Engineer: The target is an electron transfer flavoprotein domain-containing protein from Gammaproteobacteria.

Target sequence: MQKQILIVALDKRSEALRMAAGLTLLDDPVKVALCGEAGADAEEHLEALDFADVPVQQLEPDSDEGMRALAREITTADAVYIV

Starting antibody Fv, with heavy (HC) and light (LC) chains each numbered sequentially: VH: EVQLVESGGGLVQPGGSLRLSCAASGFTFSDHRMNWVRQAPGKGLEWVGEIKPEIRNYTTHYAESVKGRFTISRDDSKNSLYLQMNSLKTEDTAVYYCARSVMIKYLGGNNHYGLDPWGQGTTVTVSS VL: DIVMTQTPLSLSVTPGQPASISCKSSQSLYLEKFGTLLNWVLQKPGQSPQRLIYEASNRDSGVPDRFSGSGSGTDFTLKISRVEAEDVGVYYCMQIYRLVTFGQGTKLEIK

Backbone model:
């Protein structure tokens, strides 16, 4: 039975993206909520996630819309990792 | 058993339009990126474009030589890939192949990333 | 775009002799977690292309063990230890790291 994994890239966004890329080696589907900009050092990780067809949703945590979107992703995931 | 079958090729004048189809079977079509690749007579392979699965909002990318003139679409309910070609030029003359992107991950094993399978191709001739 | 450069573009080989094809990419094709994102593709006369090698060195199902791929980063090689008549065709290296790009192709013929 597959479990939906959500990675919330909040503080250490590049590390969160790297972790998400590593998790794609498991059977469970992965999504990323990217809360803000990822710096140039994350480009390699974004390419890995794009290769693996992992959805990366960029959210504005300071906006009402961004907060609601994040809440929906958290409540619909089976496992949540906030980084 | 995994198969891709292209159709819709033919003779068309420059400036004309043509729509190609690719029927897929033997795999879960909706899980895969799909590609169009073409080969002009006597030439090598040229990637034309891709369309991503629904989880990536069916995002498309195109080779610069066809951008703005060609549109890739898919219908997951019919296991079908399409290429709409507009404003055709003589240099668009080629055999057109559809190909599946394989992104299957095997825990602890080899991962078969690549284009596999390829269809048999359909021929487009753009000539005055 | 990632440019793929193949050499030679044409190769004529006596049956039973080895063949070697080089492919160079304009940037590394290695992606941590996913390996080296390079394929070799064979197009036999009158046929559609078919995948021969994935991840630079892994033979696809049904590919004879006289075919071997090697290399990493930007430099790749396909070797055929003993060329047979059925090996005639055009060999392409192909990257899938970002979008898809092919080398120019190497036509293999039998002398």
């Amino acid at each position: 039975m597959q479990k939906q994994i959500l990675i919330v890239a909040l503080d250490k966004r590049s590390e969160a993206l790297r972790m998400a890329a590593g998790l794609t080696l498991l059977d469970d589907p992965v999504k990323v909520a990217l809360c803000g900009e990822a710096g140039a050092d994350a480009e390699e990780h974004l390419e890995a996630l794009d290769f693996a067809d992992v959805p990366v949703q960029q959210l504005e945590p300071d906006s009402d819309e961004g907060m609601r979107a994040l809440a929906r992703e958290i409540t619909t995931a089976d496992a949540v990792y906030i980084v | 058993e995994v198969q891709l079958v292209e159709s819709g090729g033919g003779l068309v004048q420059p400036g004309g339009s043509l729509r190609l189809s690719c029927a897929a079977s033997g795999f879960t079509f909706s899980d895969h990126r799909m590609n169009w690749v073409r080969q002009a007579p006597g030439k090598g392979l040229e990637w034309v474009g891709e369309i991503k699965p629904e989880i990536r909002n069916y995002t498309t990318h195109y080779a610069e030589s066809v951008k703005g003139r060609f549109t890739i679409s898919r219908d997951d309910s019919k296991n079908s890939l399409y290429l709409q070609m507009n404003s055709l030029k003589t240099e668009d003359t080629a055999v057109y192949y559809c190909a599946r992107s394989v992104m299957i991950k095997y825990l602890g094993g080899n991962n078969h990333y690549g284009l596999d399978p390829w269809g048999q191709g359909t021929t487009v001739t753009v000539s005055s | 775009d990632i440019v793929m450069t193949q050499t030679p573009l044409s190769l004529s080989v006596t049956p039973g002799q080895p063949a070697s094809i080089s492919c160079k990419s304009s940037q590394s094709l290695y992606l941590e977690k996913f390996g080296t994102l390079l394929n070799w593709v064979l197009q036999k006369p009158g046929q559609s292309p078919q995948r021969l090698i994935y991840e630079a060195s892994n033979r696809d199902s049904g590919v004879p063990d006289r075919f071997s791929g090697s290399g990493s980063g930007t430099d790749f090689t396909l070797k055929i230890s003993r060329v047979e008549a059925e090996d005639v065709g055009v060999y392409y290296c192909m990257q899938i790291y970002r979008l898809v790009t092919f080398g120019q192709g190497t036509k293999l013929e039998i002398k």

Analyst: All structures and outcomes here are computed predictions, and none has been confirmed by experiment.

Engineer: What does the first step, LC Leu37Met, do?

Analyst: The leucine rests against target Phe51, and the edit leaves predicted binding about level. Methionine keeps that contact, so either hydrophobic side chain seems to serve. LC Glu32 adds a hydrogen bond to target His45, while LC Tyr97 and Arg98 lose their links to target Glu47. The start remains the running best.

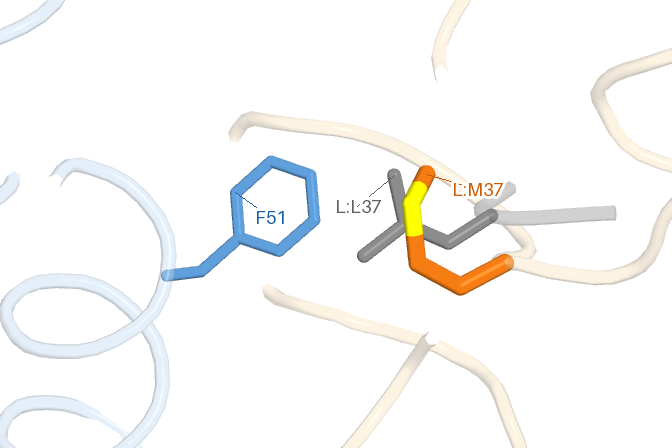
LC Leu37Met beside target Phe51, with the old side chain gray, the new one orange and target residues blue. These views use one predicted model apiece and draw its polar contacts as dashes; the text follows the consensus of the predictions, so the two can differ.

Engineer: What about HC Tyr106Arg, in CDR-H3?

Analyst: The tyrosine has no consistent contact with the target. Replacing it brings a predicted gain, and this becomes the running best. Arginine lies against target Asp27 and Pro29, where its reach and positive charge may suit an acidic loop, though no salt bridge appears.

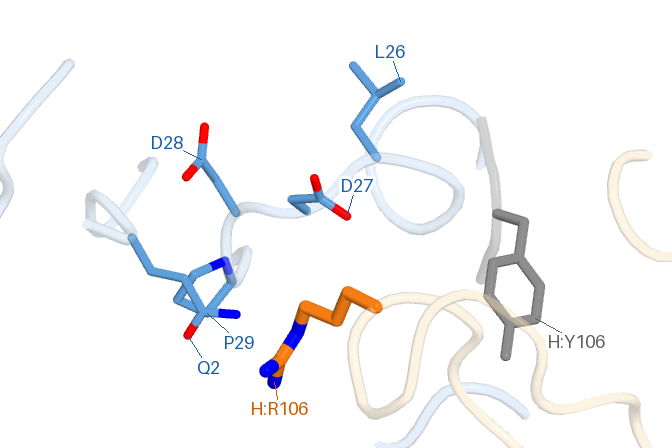
HC Tyr106Arg near target Asp27 and Pro29, with the old binder overlaid on the new pose.

Engineer: And LC Arg98Gln, in CDR-L3?

Analyst: That arginine forms a salt bridge with target Glu47. The prediction hardly moves, so the edit is dropped. Glutamine finds no lasting partner, which suggests this bridge contributes little.

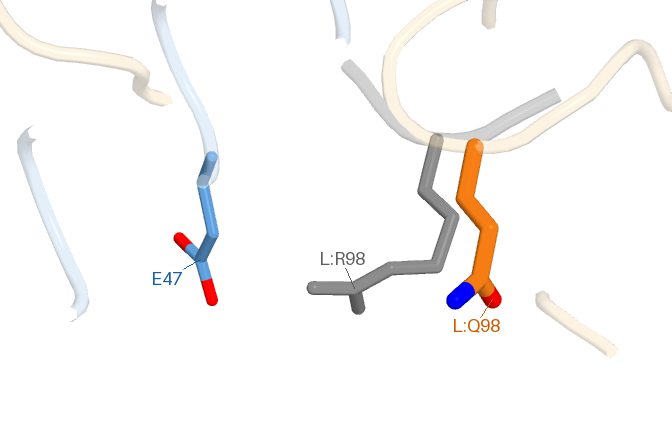
LC Arg98Gln beside target Glu47.

Engineer: How do HC Arg33Lys and HC Met103Phe fare together?

Analyst: HC Arg33, in CDR-H1, hydrogen-bonds to the backbone of target Asp50 and Phe51 and forms a salt bridge with target Asp53. HC Met103 touches target Phe51. The pair gives a predicted loss and is discarded. The binder cannot be placed reliably, so its new contacts are unknown, and neither edit can be singled out.

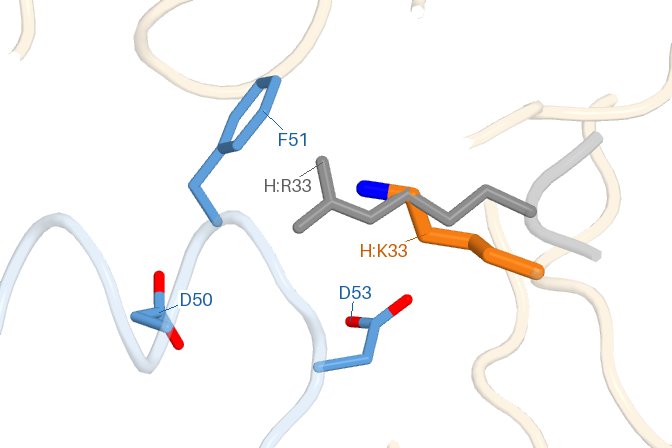
HC Arg33Lys with target Asp50, Phe51 and Asp53.

Engineer: What happens with HC Arg56His, in CDR-H2?

Analyst: This arginine makes salt bridges to target Asp50 and Asp53 and bonds to the former's backbone. The result is a predicted loss, so arginine stays. No dependable pose emerges, but histidine, shorter and mostly neutral, probably cannot serve both acids.

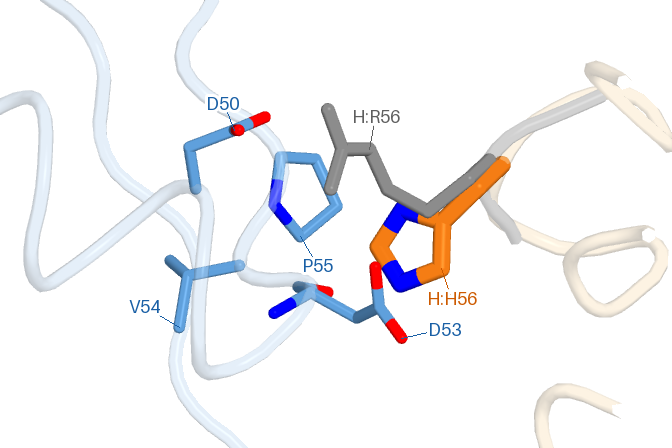
HC Arg56His near target Asp50 and Asp53, overlaid on the earlier design's pose.

Engineer: Suppose HC Lys52Arg comes with LC Phe34Lys.

Analyst: HC Lys52 pairs with target Asp50, while LC Phe34, in CDR-L1, lies among target Leu25, Ala48, Phe51 and Ala52. This step is a predicted gain, and both edits join the running best. HC Arg52 bridges target Asp50 and Asp53, and LC Lys34 hydrogen-bonds to target Thr24 while still touching Phe51. HC Leu107 also gains a backbone hydrogen bond to target Asp27. The added polar contacts may explain the gain, but the credit cannot be divided.

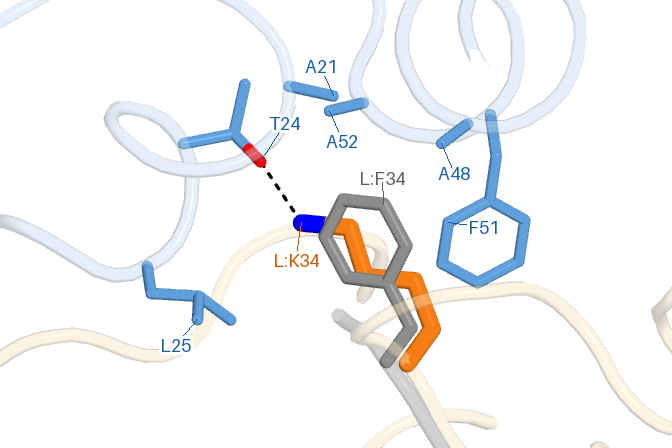
LC Phe34Lys among target Thr24, Leu25, Ala48, Phe51 and Ala52.

Engineer: What of HC Arg52Glu with LC Leu31Thr?

Analyst: The arginine spans target Asp50 and Asp53, and the leucine sits on the target helix at Glu47, Ala48 and Phe51. A large predicted loss rules the pair out, and the pose is uncertain. Glutamate is plausibly repelled by the aspartates, and threonine may cover less of the helix.

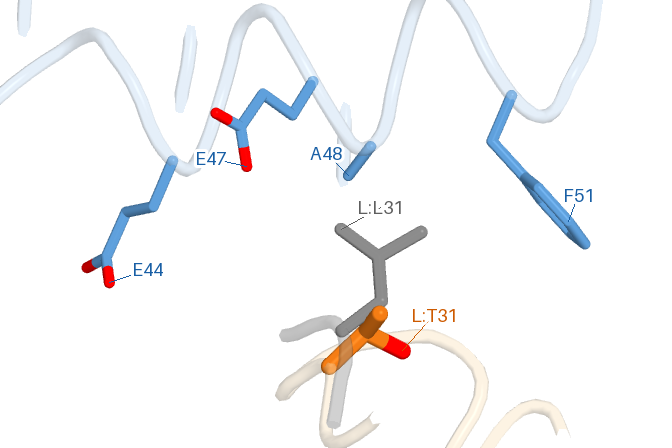
LC Leu31Thr near target Glu47, Ala48 and Phe51, overlaid on the earlier design's pose.

Engineer: And HC Arg33Lys alongside LC Lys34Phe?

Analyst: HC Arg33 holds target Asp53 and the backbone of Asp50 and Phe51, while LC Lys34 bonds to target Thr24. Together the edits produce a predicted loss, and neither is kept. HC Lys33 retains only the bond to the target's Phe51 backbone, and LC Phe34 trades the Thr24 bond for nonpolar packing. Either loss of polar contacts could be responsible.

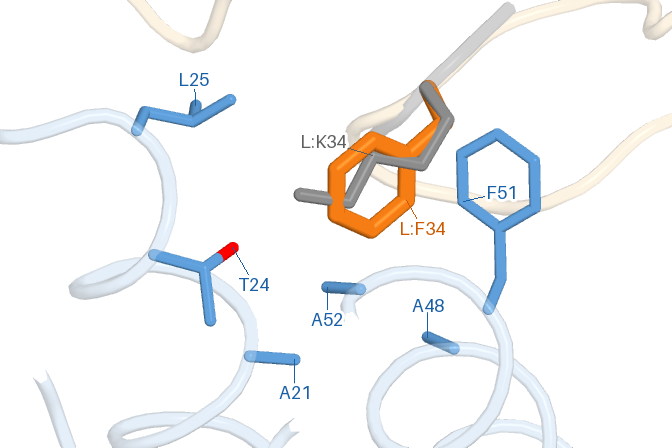
LC Lys34Phe among target Thr24, Ala48, Phe51 and Ala52.

Engineer: What does LC Tyr97Arg do?

Analyst: The tyrosine, in CDR-L3, hydrogen-bonds to target Glu47. The edit earns a predicted gain and enters the running best. Arginine forms a salt bridge with that glutamate, and LC Arg98 regains its own. A charged partner apparently suits this acid better than a neutral hydroxyl does.

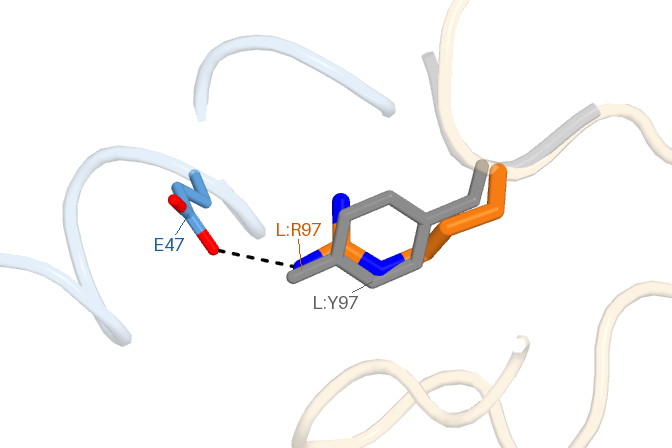
LC Tyr97Arg beside target Glu47.

Engineer: How about HC Pro53Lys with LC Leu31Tyr?

Analyst: The proline touches target Asp53, and the leucine covers target Glu47, Ala48 and Phe51. There is a large predicted loss, so the running best stands. Both new residues keep those contacts, and tyrosine adds hydrogen bonds to the target backbone, although LC Glu32 loses target Glu44 and His45. The contacts do not readily explain so large a drop.

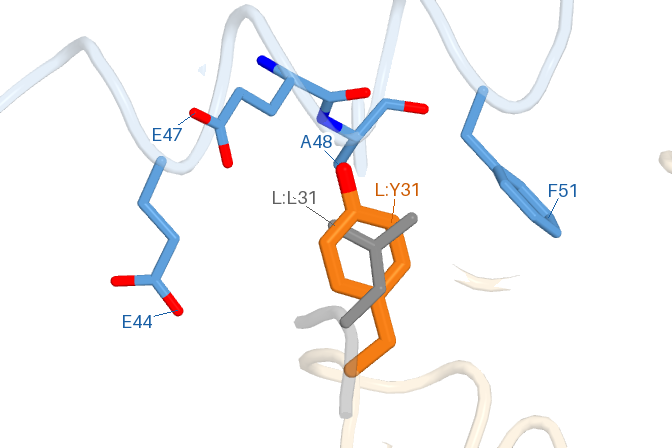
LC Leu31Tyr with target Glu44, Glu47, Ala48 and Phe51.

Engineer: What follows from HC Pro53Asp plus LC Ile96Asp?

Analyst: The proline lies against target Asp53, and the isoleucine against target Phe51. The predicted loss is large, and both edits are dropped. The binder shifts, with the new HC aspartate close to the like charge of target Asp53 and the LC aspartate only grazing target Phe51. Repulsion and lost hydrophobic cover may both contribute.

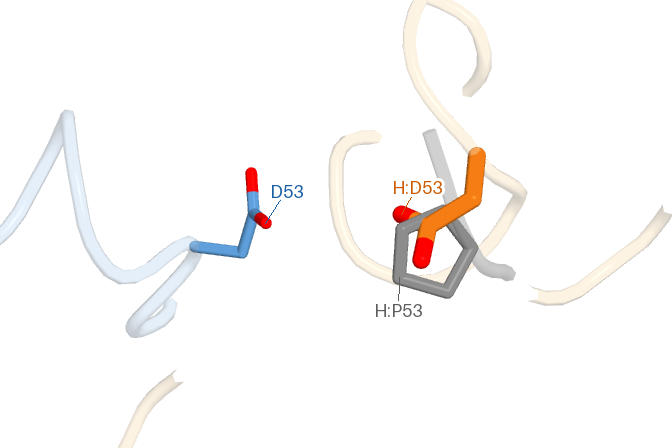
HC Pro53Asp beside target Asp53.

Engineer: Take HC Arg52Ile with LC Lys34Tyr.

Analyst: HC Arg52 bridges target Asp50 and Asp53, and LC Lys34 contacts target Thr24 and Phe51. This pair is set aside after a large predicted loss. Isoleucine scarcely reaches target Asp53, whereas tyrosine keeps both of the lysine's partners. That points toward the missing salt bridges, though the edits are not tested separately.

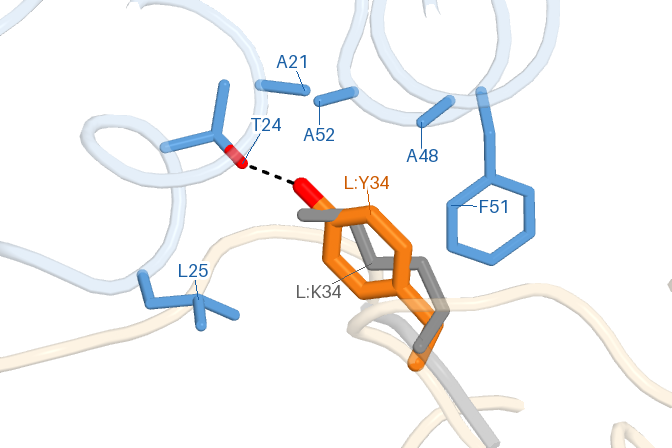
LC Lys34Tyr among target Thr24, Leu25, Ala48 and Phe51.

Engineer: And HC Arg33Lys with HC Ile104Met?

Analyst: The arginine engages target Asp50, Phe51 and Asp53, and the isoleucine touches target Ala52. A predicted loss leaves the running best unchanged. Lysine just brushes target Asp53, methionine hardly meets Ala52, and HC Arg56 loses its bridge to Asp53. Every variant with HC Lys33 has lost ground, hinting that charge alone is insufficient, but each carries a second edit.

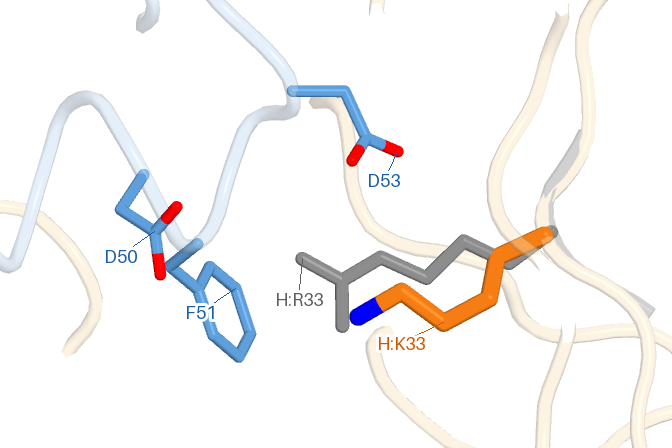
HC Arg33Lys near target Asp50, Phe51 and Asp53.

Engineer: What about HC Arg33Asn on its own?

Analyst: The same backbone hydrogen bonds and the salt bridge to target Asp53 are at stake. This edit alone causes a large predicted loss, so arginine stays. There is no trustworthy pose to inspect, but a short, neutral amide probably cannot match arginine's reach, charge and spread of hydrogen-bond donors.

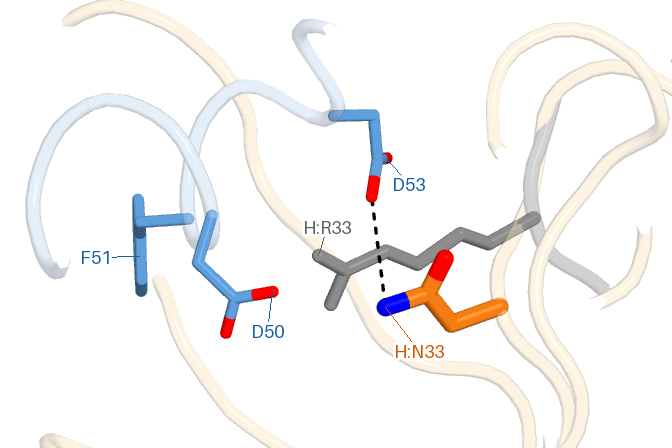
HC Arg33Asn with target Asp50, Phe51 and Asp53.

Engineer: How does LC Leu31Trp fare?

Analyst: Leucine rests on target Glu47, Ala48 and Phe51. Swapping it gives a large predicted loss, and it is retained. Tryptophan touches the same residues, but HC Leu107 loses its hold on target Asp27 as the CDR-H3 contacts rearrange. The bulky ring may disturb the wider fit, though its own contacts do not show why.

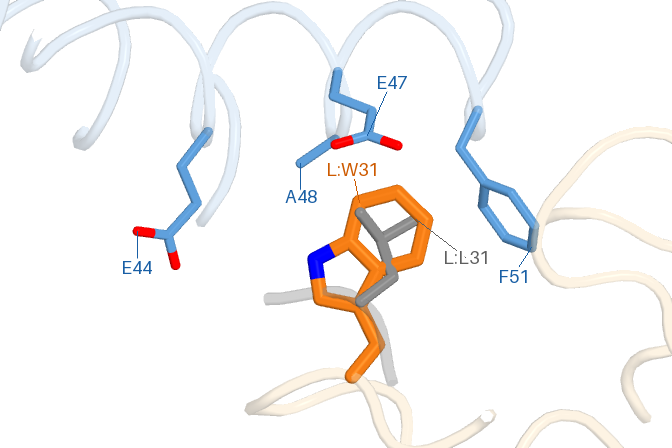
LC Leu31Trp with target Glu44, Glu47, Ala48 and Phe51.

Engineer: And LC Glu32Ser, next door?

Analyst: The glutamate hydrogen-bonds to target His45 but sits near the like charge of target Glu44. Predicted binding is essentially unchanged, and the edit is not carried forward. Serine bonds to target Glu44 instead, so relief from repulsion may be offset by losing the histidine contact.

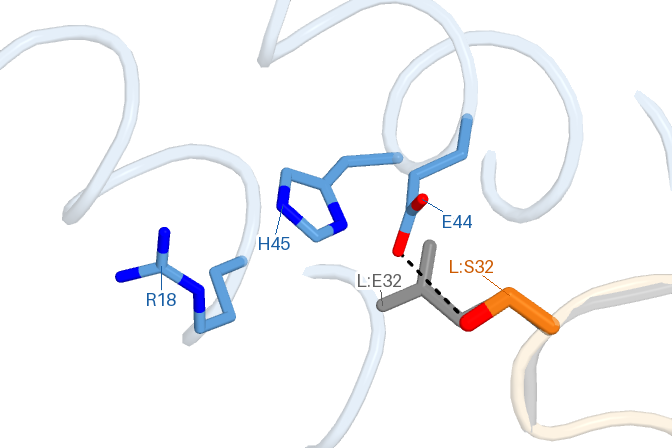
LC Glu32Ser near target Arg18, Glu44 and His45.

Engineer: What do HC Ile55Val and LC Glu32Met do together?

Analyst: The isoleucine touches target Lys31 and Pro55, and the glutamate target Glu44 and His45. Neither a gain nor a loss is predicted, so the running best holds. Valine keeps only target Pro55, and methionine lies against both of the glutamate's neighbors. Both positions seem tolerant, unless opposing effects cancel.

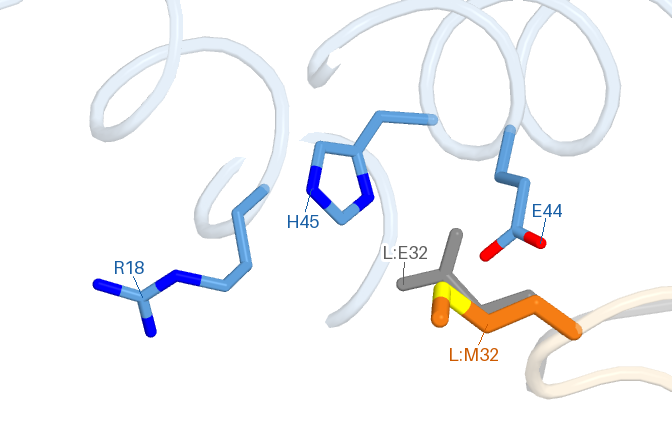
LC Glu32Met near target Arg18, Glu44 and His45.

Engineer: What about HC Arg33Asn with HC Arg52Tyr?

Analyst: Both arginines engage target Asp50 and Asp53. Replacing them leads to a large predicted loss, and the pair is rejected. The binder's placement is unresolved, but removing positive charge from this acidic patch is a likely cause.

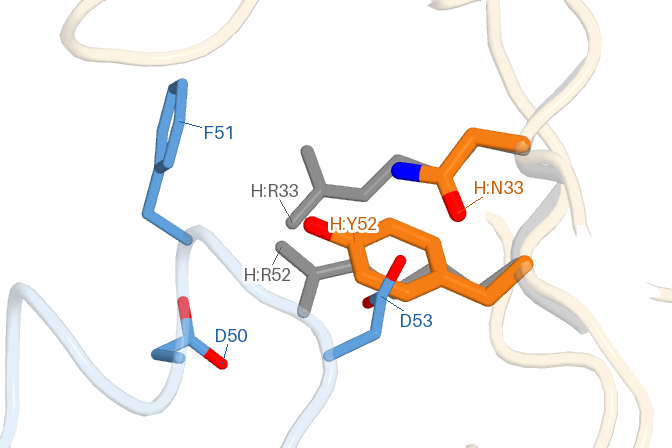
HC Arg33Asn and HC Arg52Tyr near target Asp50, Phe51 and Asp53, overlaid on the earlier design's pose.

Engineer: Which design is best overall?

Analyst: The one carrying HC Tyr106Arg, HC Lys52Arg, LC Phe34Lys and LC Tyr97Arg. It shows a large predicted gain over the start, with a confidently modelled interface.

Its sequence: VH: EVQLVESGGGLVQPGGSLRLSCAASGFTFSDHRMNWVRQAPGKGLEWVGEIRPEIRNYTTHYAESVKGRFTISRDDSKNSLYLQMNSLKTEDTAVYYCARSVMIKRLGGNNHYGLDPWGQGTTVTVSS VL: DIVMTQTPLSLSVTPGQPASISCKSSQSLYLEKKGTLLNWVLQKPGQSPQRLIYEASNRDSGVPDRFSGSGSGTDFTLKISRVEAEDVGVYYCMQIRRLVTFGQGTKLEIK

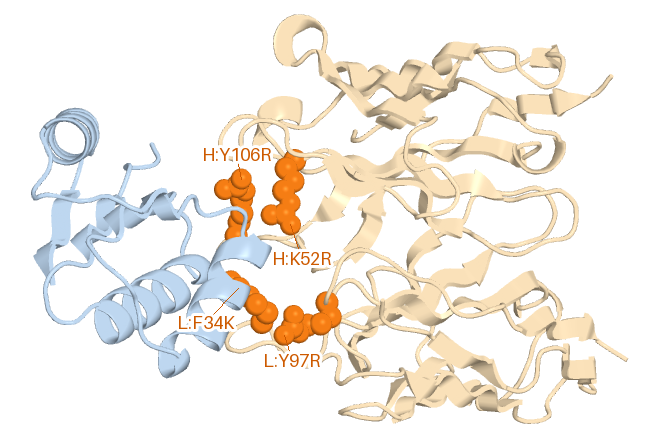
The whole final complex, with the target pale blue, the binder pale orange and side chains that differ from the start as orange spheres.

Engineer: So what does this target want from a binder?

Analyst: The predictions favor arginines facing its acids: HC Arg33, Arg52 and Arg56 around target Asp50 and Asp53, and LC Arg97 at target Glu47. Arginine is also favored at HC 106, although its contacts do not persist in the final model.

Target Phe51 is surrounded by hydrophobic side chains from HC Met103 and Tyr113 and LC Leu31, Leu37 and Ile96. Leucine fares best of those tried at LC 31. LC Lys34 adds a hydrogen bond to target Thr24, though its benefit is never isolated. LC 32, 37 and 98 and HC 55 appear to allow some variation.

The predictions argue against shortening or neutralizing the HC arginines at the aspartates, and against a bulky ring at LC 31. On the evidence of paired edits, they also disfavor acidic side chains facing target Asp50, Asp53 or Phe51.